User: The target here is fumarase D from Enterobacterales. Its binding site is an awkward mix: greasy helix faces, a tryptophan, several acids and a lysine, all close together. A nanobody has to bury oily side chains there without leaving any charge unpaired. These are the sequences I'd like to work from.
Target, possibly one domain of the protein: MKYSDTFMRQHEEMCQVVGNIVFALAEAGHDSHRENIVAVLRNELAEPGKWEPDQVLYLQLAIDLLNARQG
Starting nanobody, the first reference: QVQLQESGGGLVQAGGSLRLSCAASGTPIYLYAGGWYRQAPGKEREFVAAILNRLNIEYADSVKGRFTISRDNAKNTVYLQMNSLKPEDTAVYYCAVTSVLFLGRGAKEYWGQGTQVTVSS

This is the structural model for those sequences.
Amino acid sequence: MKYSDTFMRQHEEMCQVVGNIVFALAEAGHDSHRENIVAVLRNELAEPGKWEPDQVLYLQLAIDLLNARQG
Amino acid sequence: QVQLQESGGGLVQAGGSLRLSCAASGTPIYLYAGGWYRQAPGKEREFVAAILNRLNIEYADSVKGRFTISRDNAKNTVYLQMNSLKPEDTAVYYCAVTSVLFLGRGAKEYWGQGTQVTVSS
Repeated sequence: MKYSDTFMRQHEEMCQVVGNIVFALAEAGHDSHRENIVAVLRNELAEPGKWEPDQVLYLQLAIDLLNARQG
Repeated sequence: QVQLQESGGGLVQAGGSLRLSCAASGTPIYLYAGGWYRQAPGKEREFVAAILNRLNIEYADSVKGRFTISRDNAKNTVYLQMNSLKPEDTAVYYCAVTSVLFLGRGAKEYWGQGTQVTVSS
């Protein structure tokens, strides 16, 4: 099965961002549990103009996925 | 925003050592790749060293084995330990950081003001 160029792109970007945050937290001696990752993502979103619109979307979606509630 | 303050430059005899510091404010430095660049009079700015993390460190060939880049995340500071200094190391040294998120795509570069290193023969 061949996927469209965009089918996996959004998820790949979200994975790269979260992965970099996990490594950064670990090197700084912080636990990489969900709330710490979300805090970094929120702090990045709070800086106006720092990221392009598609990157802002990926940060928001990563927060949404990490905060998904179990039914 | 991110602000960088370099310190530790000065005059030193050939064969001596200096330690440059780059203190960051406004952001946790562990979210950034850190680097040192230098510019001698009449020359273009050139790469010296960069650190992404403990496993991903790069040096210019001209400084390998003599310079060591490091980072102290608790002090929010990037360092450059310069040993076995030579007159050709004389330059203004600049600290720079760039976010590693999105593998650097679209990331803003932040630069310090520079610190003078002068190595006398």
How far can we trust what is said about the mutants?

Model: Every structure and binding effect we discuss is computed from models; none has been measured. Whether any of these nanobodies really binds is unknown.

User: Let's start in CDR3 with Gly106Arg. Gly106 has no side chain and only grazes the target's Lys50 and Gln55. Does the mutation make a better or a worse binder?

Model: A better binder, by prediction, so this mutant becomes the reference. Arg106 packs against the target's Glu52 and Gln55 and forms a salt bridge with its Asp54. The likely gain is a positive charge placed beside acids.

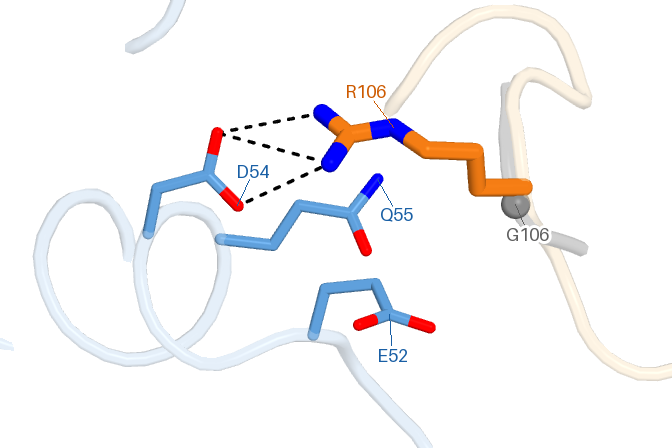
Gly106Arg, with the old residue in gray, the new one in orange and the target's Glu52, Asp54 and Gln55 in blue. In every panel, a dashed line is a polar contact in that particular model; the description keeps to bonds found in a majority of the models.

User: Next, Tyr30Phe/Val100Ile/Ala107Ser. Tyr30, in CDR1, lies against the target's Ala24, Leu25, Ala28 and His30. In CDR3, Val100 makes a backbone hydrogen bond to Asn20, and Ala107 packs on Trp51. How is the bound state affected?

Model: It is predicted to be stabilised, and all three mutations are carried forward. Phe30 keeps every contact of Tyr30. Ile100 keeps the backbone hydrogen bond and also packs on Asn20, as does the binder's Leu103, while Ser107 only grazes Trp51. The larger Ile100 may help by filling more space, but the three mutations can't be separated.

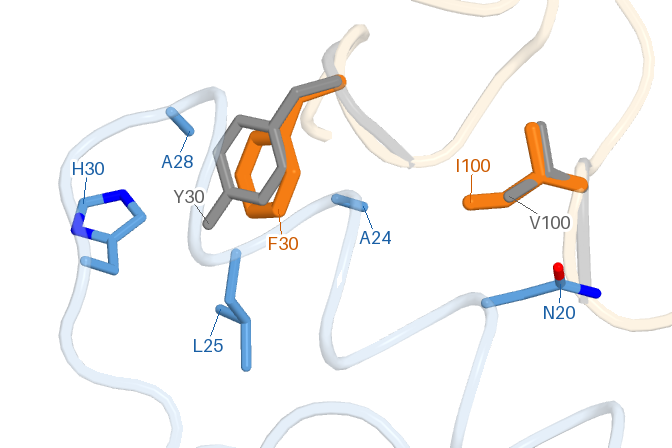
Tyr30Phe and Val100Ile near the target's Asn20, Ala24, Leu25, Ala28 and His30.

User: Help me understand Lys108Pro, late in CDR3. Lys108 has no steady contact with the target in this reference. Does recognition change?

Model: Recognition is predicted to suffer, so Lys108 stays. Pro108 touches nothing either, but its neighbours lose hydrogen bonds: Leu101 to Asn20, and Arg105 to Gln16 and Gln55. Proline restricts the backbone, which may disturb the loop around it.

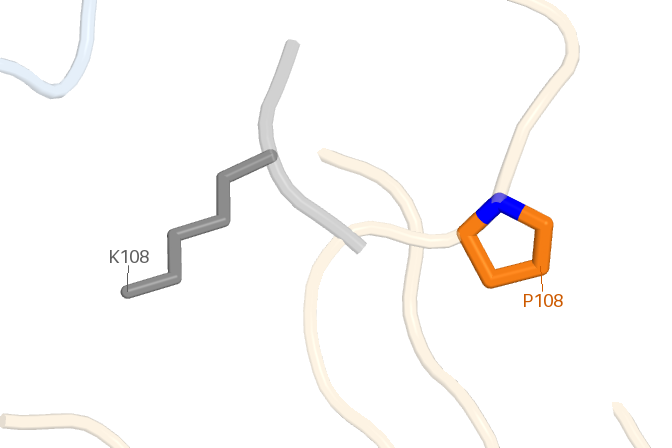
Lys108Pro, with the previous binder laid onto the new pose; no target residue is close enough to be drawn.

User: True or false: Leu52Phe/Leu103Ala/Tyr110Arg would cost the binder some of its binding. Leu52, in CDR2, grazes the target's Glu27; in CDR3, Leu103 packs on Gln16 and Asn20, and Tyr110 grazes Lys50.

Model: False; binding is predicted to hold at about the same level. With no gain, the reference is unchanged. Phe52 grazes Asn20, Ala103 keeps only light contact with Gln16 and Asn20, and Arg110 has no steady contact. Arg105 also loses its backbone hydrogen bond to Gln55. The contacts don't show what offsets these losses.

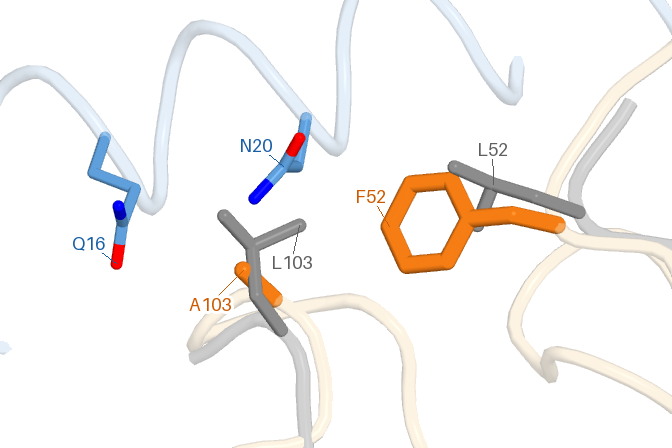
Leu52Phe and Leu103Ala near the target's Gln16 and Asn20.

User: Categorise Phe102Leu: affinity-enhancing, reducing or neutral? Phe102, in CDR3, packs among the target's Val17, Trp51, Gln55, Tyr58 and Leu59.

Model: Strongly affinity-reducing, by prediction, so Phe102 stays. The mutant's modelled pose is too uncertain for its contacts to be read. Leucine is still oily but smaller and not aromatic, so it probably fills this pocket less well.

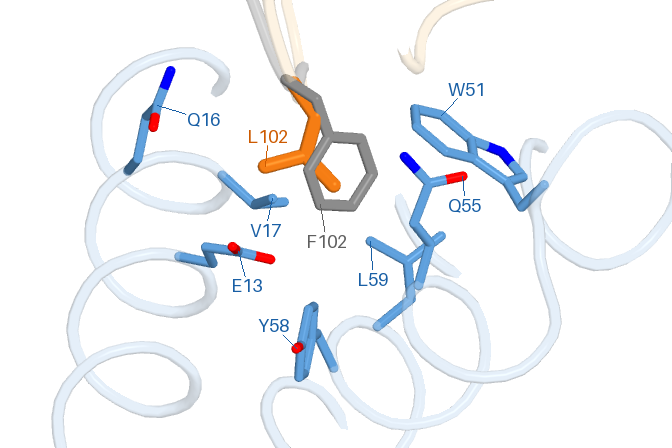
Phe102Leu near the target's Glu13, Gln16, Val17, Trp51, Gln55, Tyr58 and Leu59.

User: Back to CDR2, with Leu52Pro alone. Leu52 only grazes Glu27. Better binder or worse?

Model: Better, by prediction, and Pro52 joins the reference. It has no steady contact itself; instead, Ile100 now also packs on the target's Ala24, and Ser107 packs on Trp51. Contacts at position 52 don't explain the gain, so any benefit is presumably indirect.

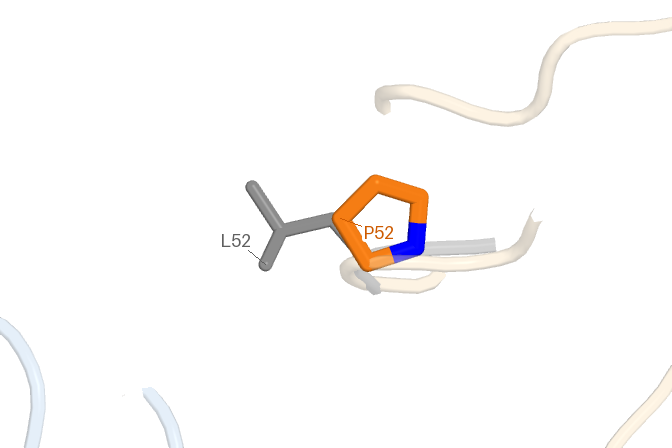
Leu52Pro in CDR2, where no target residue is close enough to be drawn.

User: What does Leu31Met/Ile100Leu/Arg106Asn do to the bound state? Leu31, in CDR1, packs on the target's Val40. Ile100 contacts Asn20 and Ala24, and Arg106 contacts Glu52, Asp54 and Gln55.

Model: It is predicted to be heavily destabilised, and the reference stands. Met31 actually gains packing on Ile21 and Ala24, but Leu100 only grazes Asn20, and Asn106 keeps just Glu52. Arg105 picks up a salt bridge with Asp54. Losing the positive charge at 106 is a plausible part of the damage, though the mutations came together.

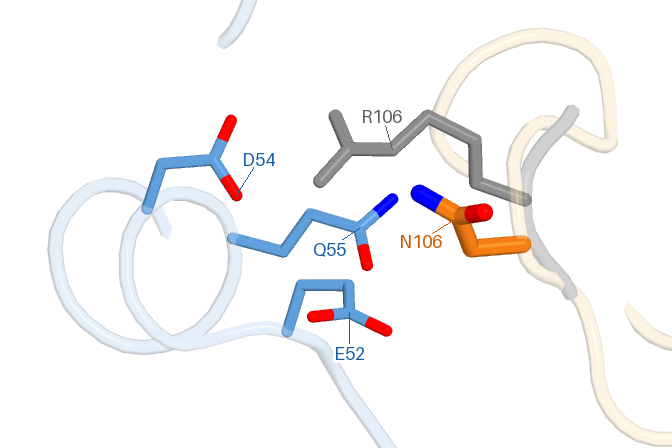
Arg106Asn near the target's Glu52, Asp54 and Gln55.

User: And Phe30Lys/Arg105Leu/Arg106Lys? Phe30 sits on Ala24, Leu25, Ala28 and His30. Arg105 pairs with the target's Glu13 and hydrogen-bonds to Gln16, while Arg106 pairs with Asp54. How well would the mutant recognise the target?

Model: Much less well, by prediction, so none of the three is kept. The pose is too uncertain to give reliable contacts. Lys30 would put a charge on a largely oily patch, and Leu105 can't pair with Glu13; either could contribute, but the mutant doesn't say which matters.

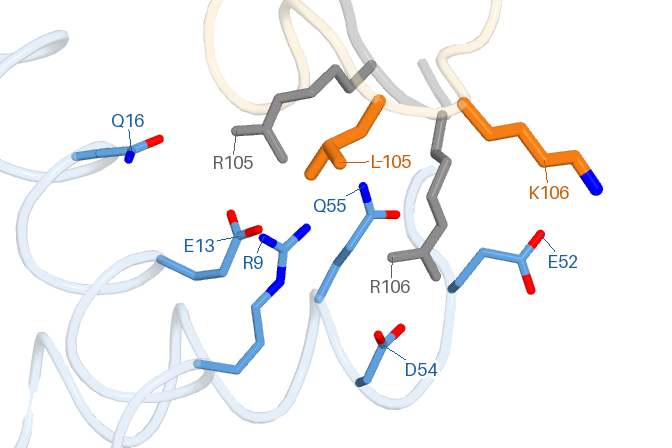
Arg105Leu and Arg106Lys laid onto the earlier design's pose, near the target's Arg9, Glu13, Gln16, Glu52, Asp54 and Gln55.

User: True or false: Leu31Ile/Leu101Phe/Arg106Met would cost binding. Leu31 packs on Val40, Leu101 is buried among Val17, Ile21, Glu44 and Trp51, and Arg106 pairs with Asp54.

Model: True; a large loss is predicted, and the reference stays put. No dependable pose emerges, so the new contacts are unknown. Met106 has no charge to offer Asp54, which may be one factor among the three.

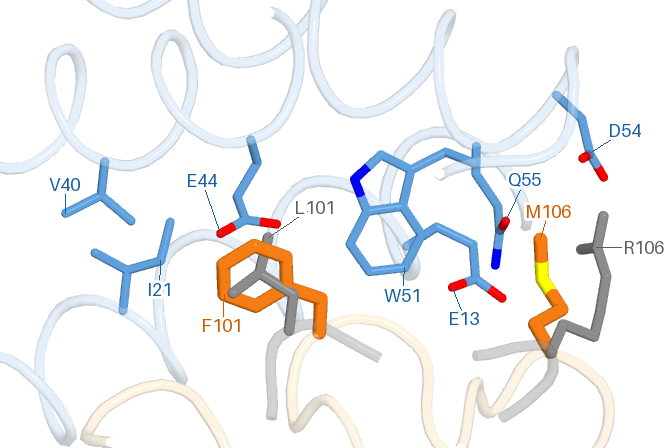
Leu101Phe and Arg106Met near the target's Glu13, Ile21, Val40, Glu44, Trp51, Asp54 and Gln55.

User: How would you categorise Arg105Asn on its own? Arg105 makes that salt bridge with Glu13 and the hydrogen bond to Gln16.

Model: Strongly affinity-reducing, by prediction, so Arg105 remains. Asn105 makes no steady contact, Leu103 lets go of Asn20, and Arg106 no longer packs on Glu52 or Gln55. Asparagine is shorter and uncharged, so the lost pairing with Glu13 is the likely cause.

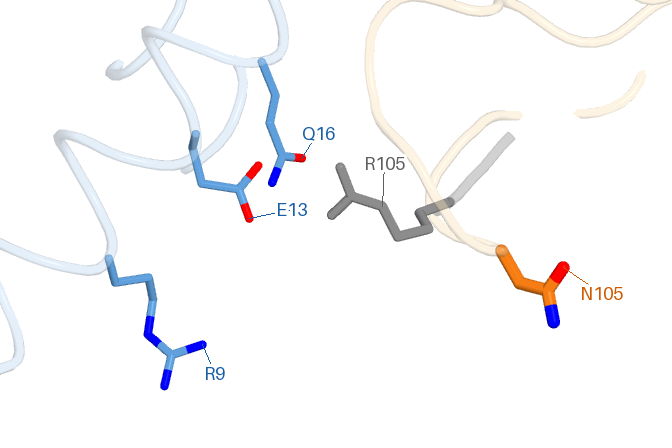
Arg105Asn near the target's Arg9, Glu13 and Gln16.

User: Would Tyr32Lys give a better or a worse binder? Tyr32, in CDR1, hydrogen-bonds to the target's Lys50.

Model: A much worse one, by prediction, so Tyr32 stays. Lys32 sits close to Lys50, and like charges repel. Extra packing by Leu101 on Leu59 and by Phe102 on Glu13 evidently doesn't make up for it.

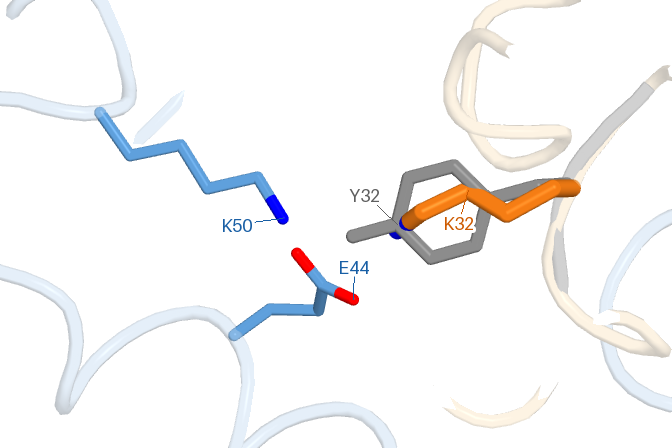
Tyr32Lys near the target's Glu44 and Lys50.

User: Consider Tyr32Phe/Arg54Lys/Phe102Tyr. Tyr32 bonds to Lys50; Arg54, in CDR2, packs on Glu27 and makes a backbone hydrogen bond to it; Phe102 fills its aromatic pocket. What happens to the bound state?

Model: A severe destabilisation is predicted, and the reference holds. Phe32 only grazes Lys50, while Lys54 keeps both contacts with Glu27. Tyr102 gains a hydrogen bond to Glu13 but loses Tyr58 and Leu59. The missing hydroxyl at 32 and the added one at 102 are both suspects; this mutant can't choose between them.

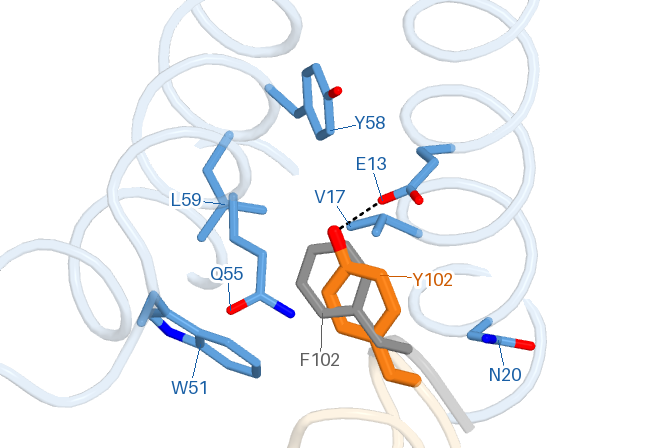
Phe102Tyr near the target's Glu13, Val17, Asn20, Trp51, Gln55, Tyr58 and Leu59.

User: How does Phe102Ala/Arg106Asn/Tyr110Leu affect recognition? Phe102 and Arg106 have the contacts already described, and Tyr110 grazes the target's Glu47 and Lys50.

Model: Recognition is predicted to suffer badly, so nothing is carried forward. Ala102 barely reaches Trp51, Asn106 packs on Trp51 and hydrogen-bonds to Gln55, and Leu110 has no steady contact. Leu103 gains Glu13 and Val17, without rescuing the mutant. Alanine's small size probably leaves much of the pocket empty, though the other mutations may add to the loss.

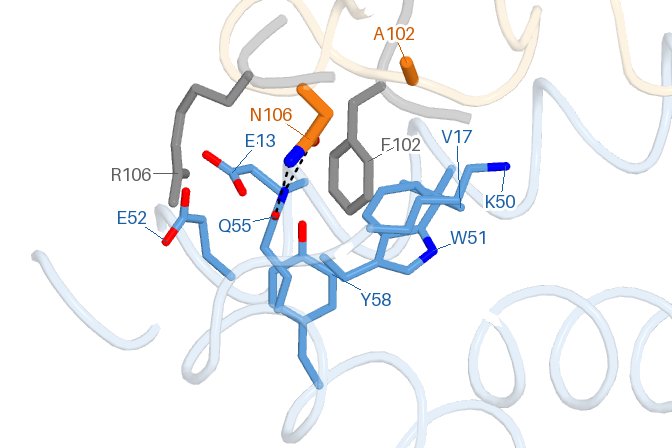
Phe102Ala and Arg106Asn near the target's Glu13, Val17, Lys50, Trp51, Glu52, Gln55 and Tyr58.

User: True or false: Arg54Pro would cost some binding. Arg54 packs on Glu27 and holds it through a backbone hydrogen bond.

Model: False; binding is predicted to be about the same, and the reference keeps Arg54. Pro54 still packs on Glu27 but loses the hydrogen bond. The binder's framework Arg71 also pairs with Glu27, which may be why the change is tolerated.

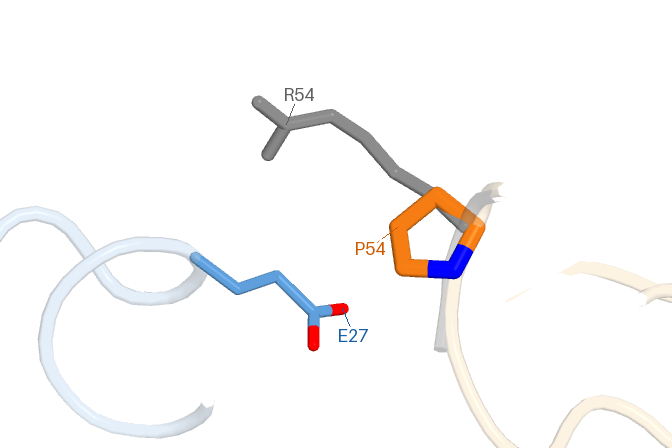
Arg54Pro near the target's Glu27.

User: Categorise Lys108Pro again, now that the reference carries Pro52. Here Lys108 packs on the target's Lys50, and its side chain hydrogen-bonds to the backbone of Gly49.

Model: Strongly affinity-reducing, by prediction, so Lys108 stays. Pro108 makes neither contact, and hydrogen bonds from Leu101 to Asn20 and from Arg105 to Gln16 disappear too. Proline can't replace lysine's polar side chain, a likely part of the loss.

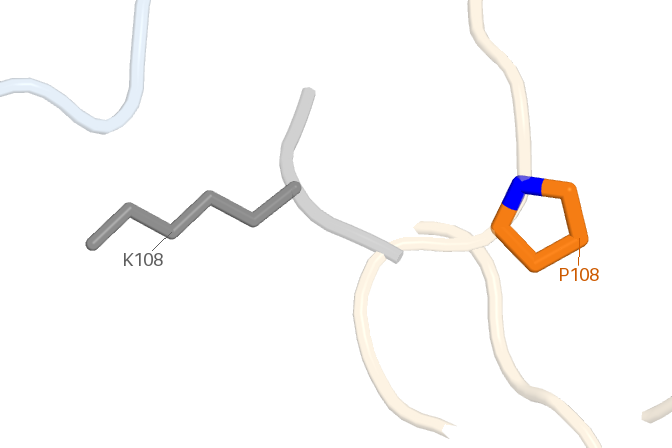
Lys108Pro in the Pro52 background, with the previous binder laid onto the new pose; no target residue is close enough to be drawn.

User: Finally, Asn53Asp/Phe102Ile/Ser107Glu. Asn53, in CDR2, grazes Glu27, Phe102 fills its pocket, and Ser107 packs on Trp51. Better or worse?

Model: Much worse, by prediction, leaving the reference as it was. Asp53 still grazes Glu27, Ile102 barely touches Val17, and Glu107 has no steady contact. Leu103 gains Val17, Trp51 and a backbone hydrogen bond to Gln55. Ile102 lacks the aromatic ring, a plausible contributor, but the mutations can't be separated.

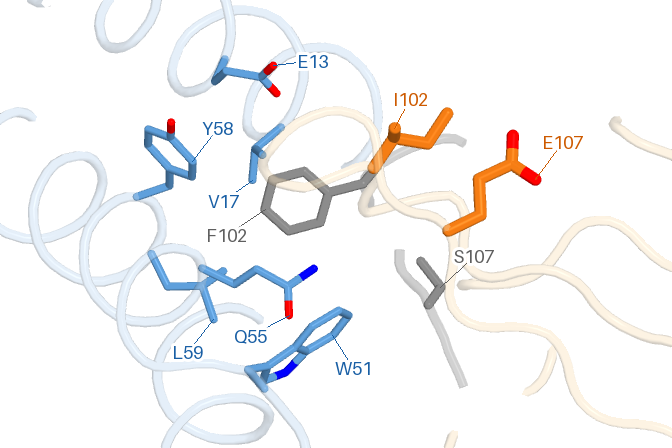
Phe102Ile and Ser107Glu near the target's Glu13, Val17, Trp51, Gln55, Tyr58 and Leu59.

User: Which design comes out on top, and what does this target want from a binder?

Model: The best design is the reference with Tyr30Phe, Leu52Pro, Val100Ile, Gly106Arg and Ala107Ser. It is predicted to bind far better than the start, with a confidently modelled interface.
Final nanobody: QVQLQESGGGLVQAGGSLRLSCAASGTPIFLYAGGWYRQAPGKEREFVAAIPNRLNIEYADSVKGRFTISRDNAKNTVYLQMNSLKPEDTAVYYCAVTSILFLGRRSKEYWGQGTQVTVSS

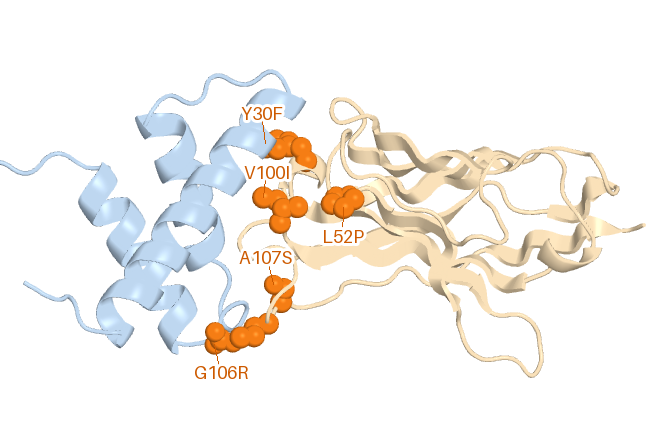
The whole final complex, target in pale blue and binder in pale orange, with the side chains that differ from the start as orange spheres.

The predictions favor a large, purely oily aromatic at 102. Leucine alone is costly there, and tyrosine, alanine and isoleucine all appear in much weaker mutants, though with other mutations alongside.

Around that anchor, charges need partners. Position 105 wants arginine facing Glu13. Arginine also helps at 106, near Asp54; asparagine, lysine and methionine there occur only in poor combinations, so their own cost is unsettled. Position 32 favors tyrosine beside Lys50, and a positive charge there is best avoided. Lysine suits 108, where proline hurts in both backgrounds.

Oily side chains fit at 30, 31, 100 and 101, although their replacements were never tested alone. Proline at 52 helps without touching the target. Position 54 is forgiving: proline does about as well as arginine. Leu103 may be forgiving too, since alanine there came in a mutant that held its level.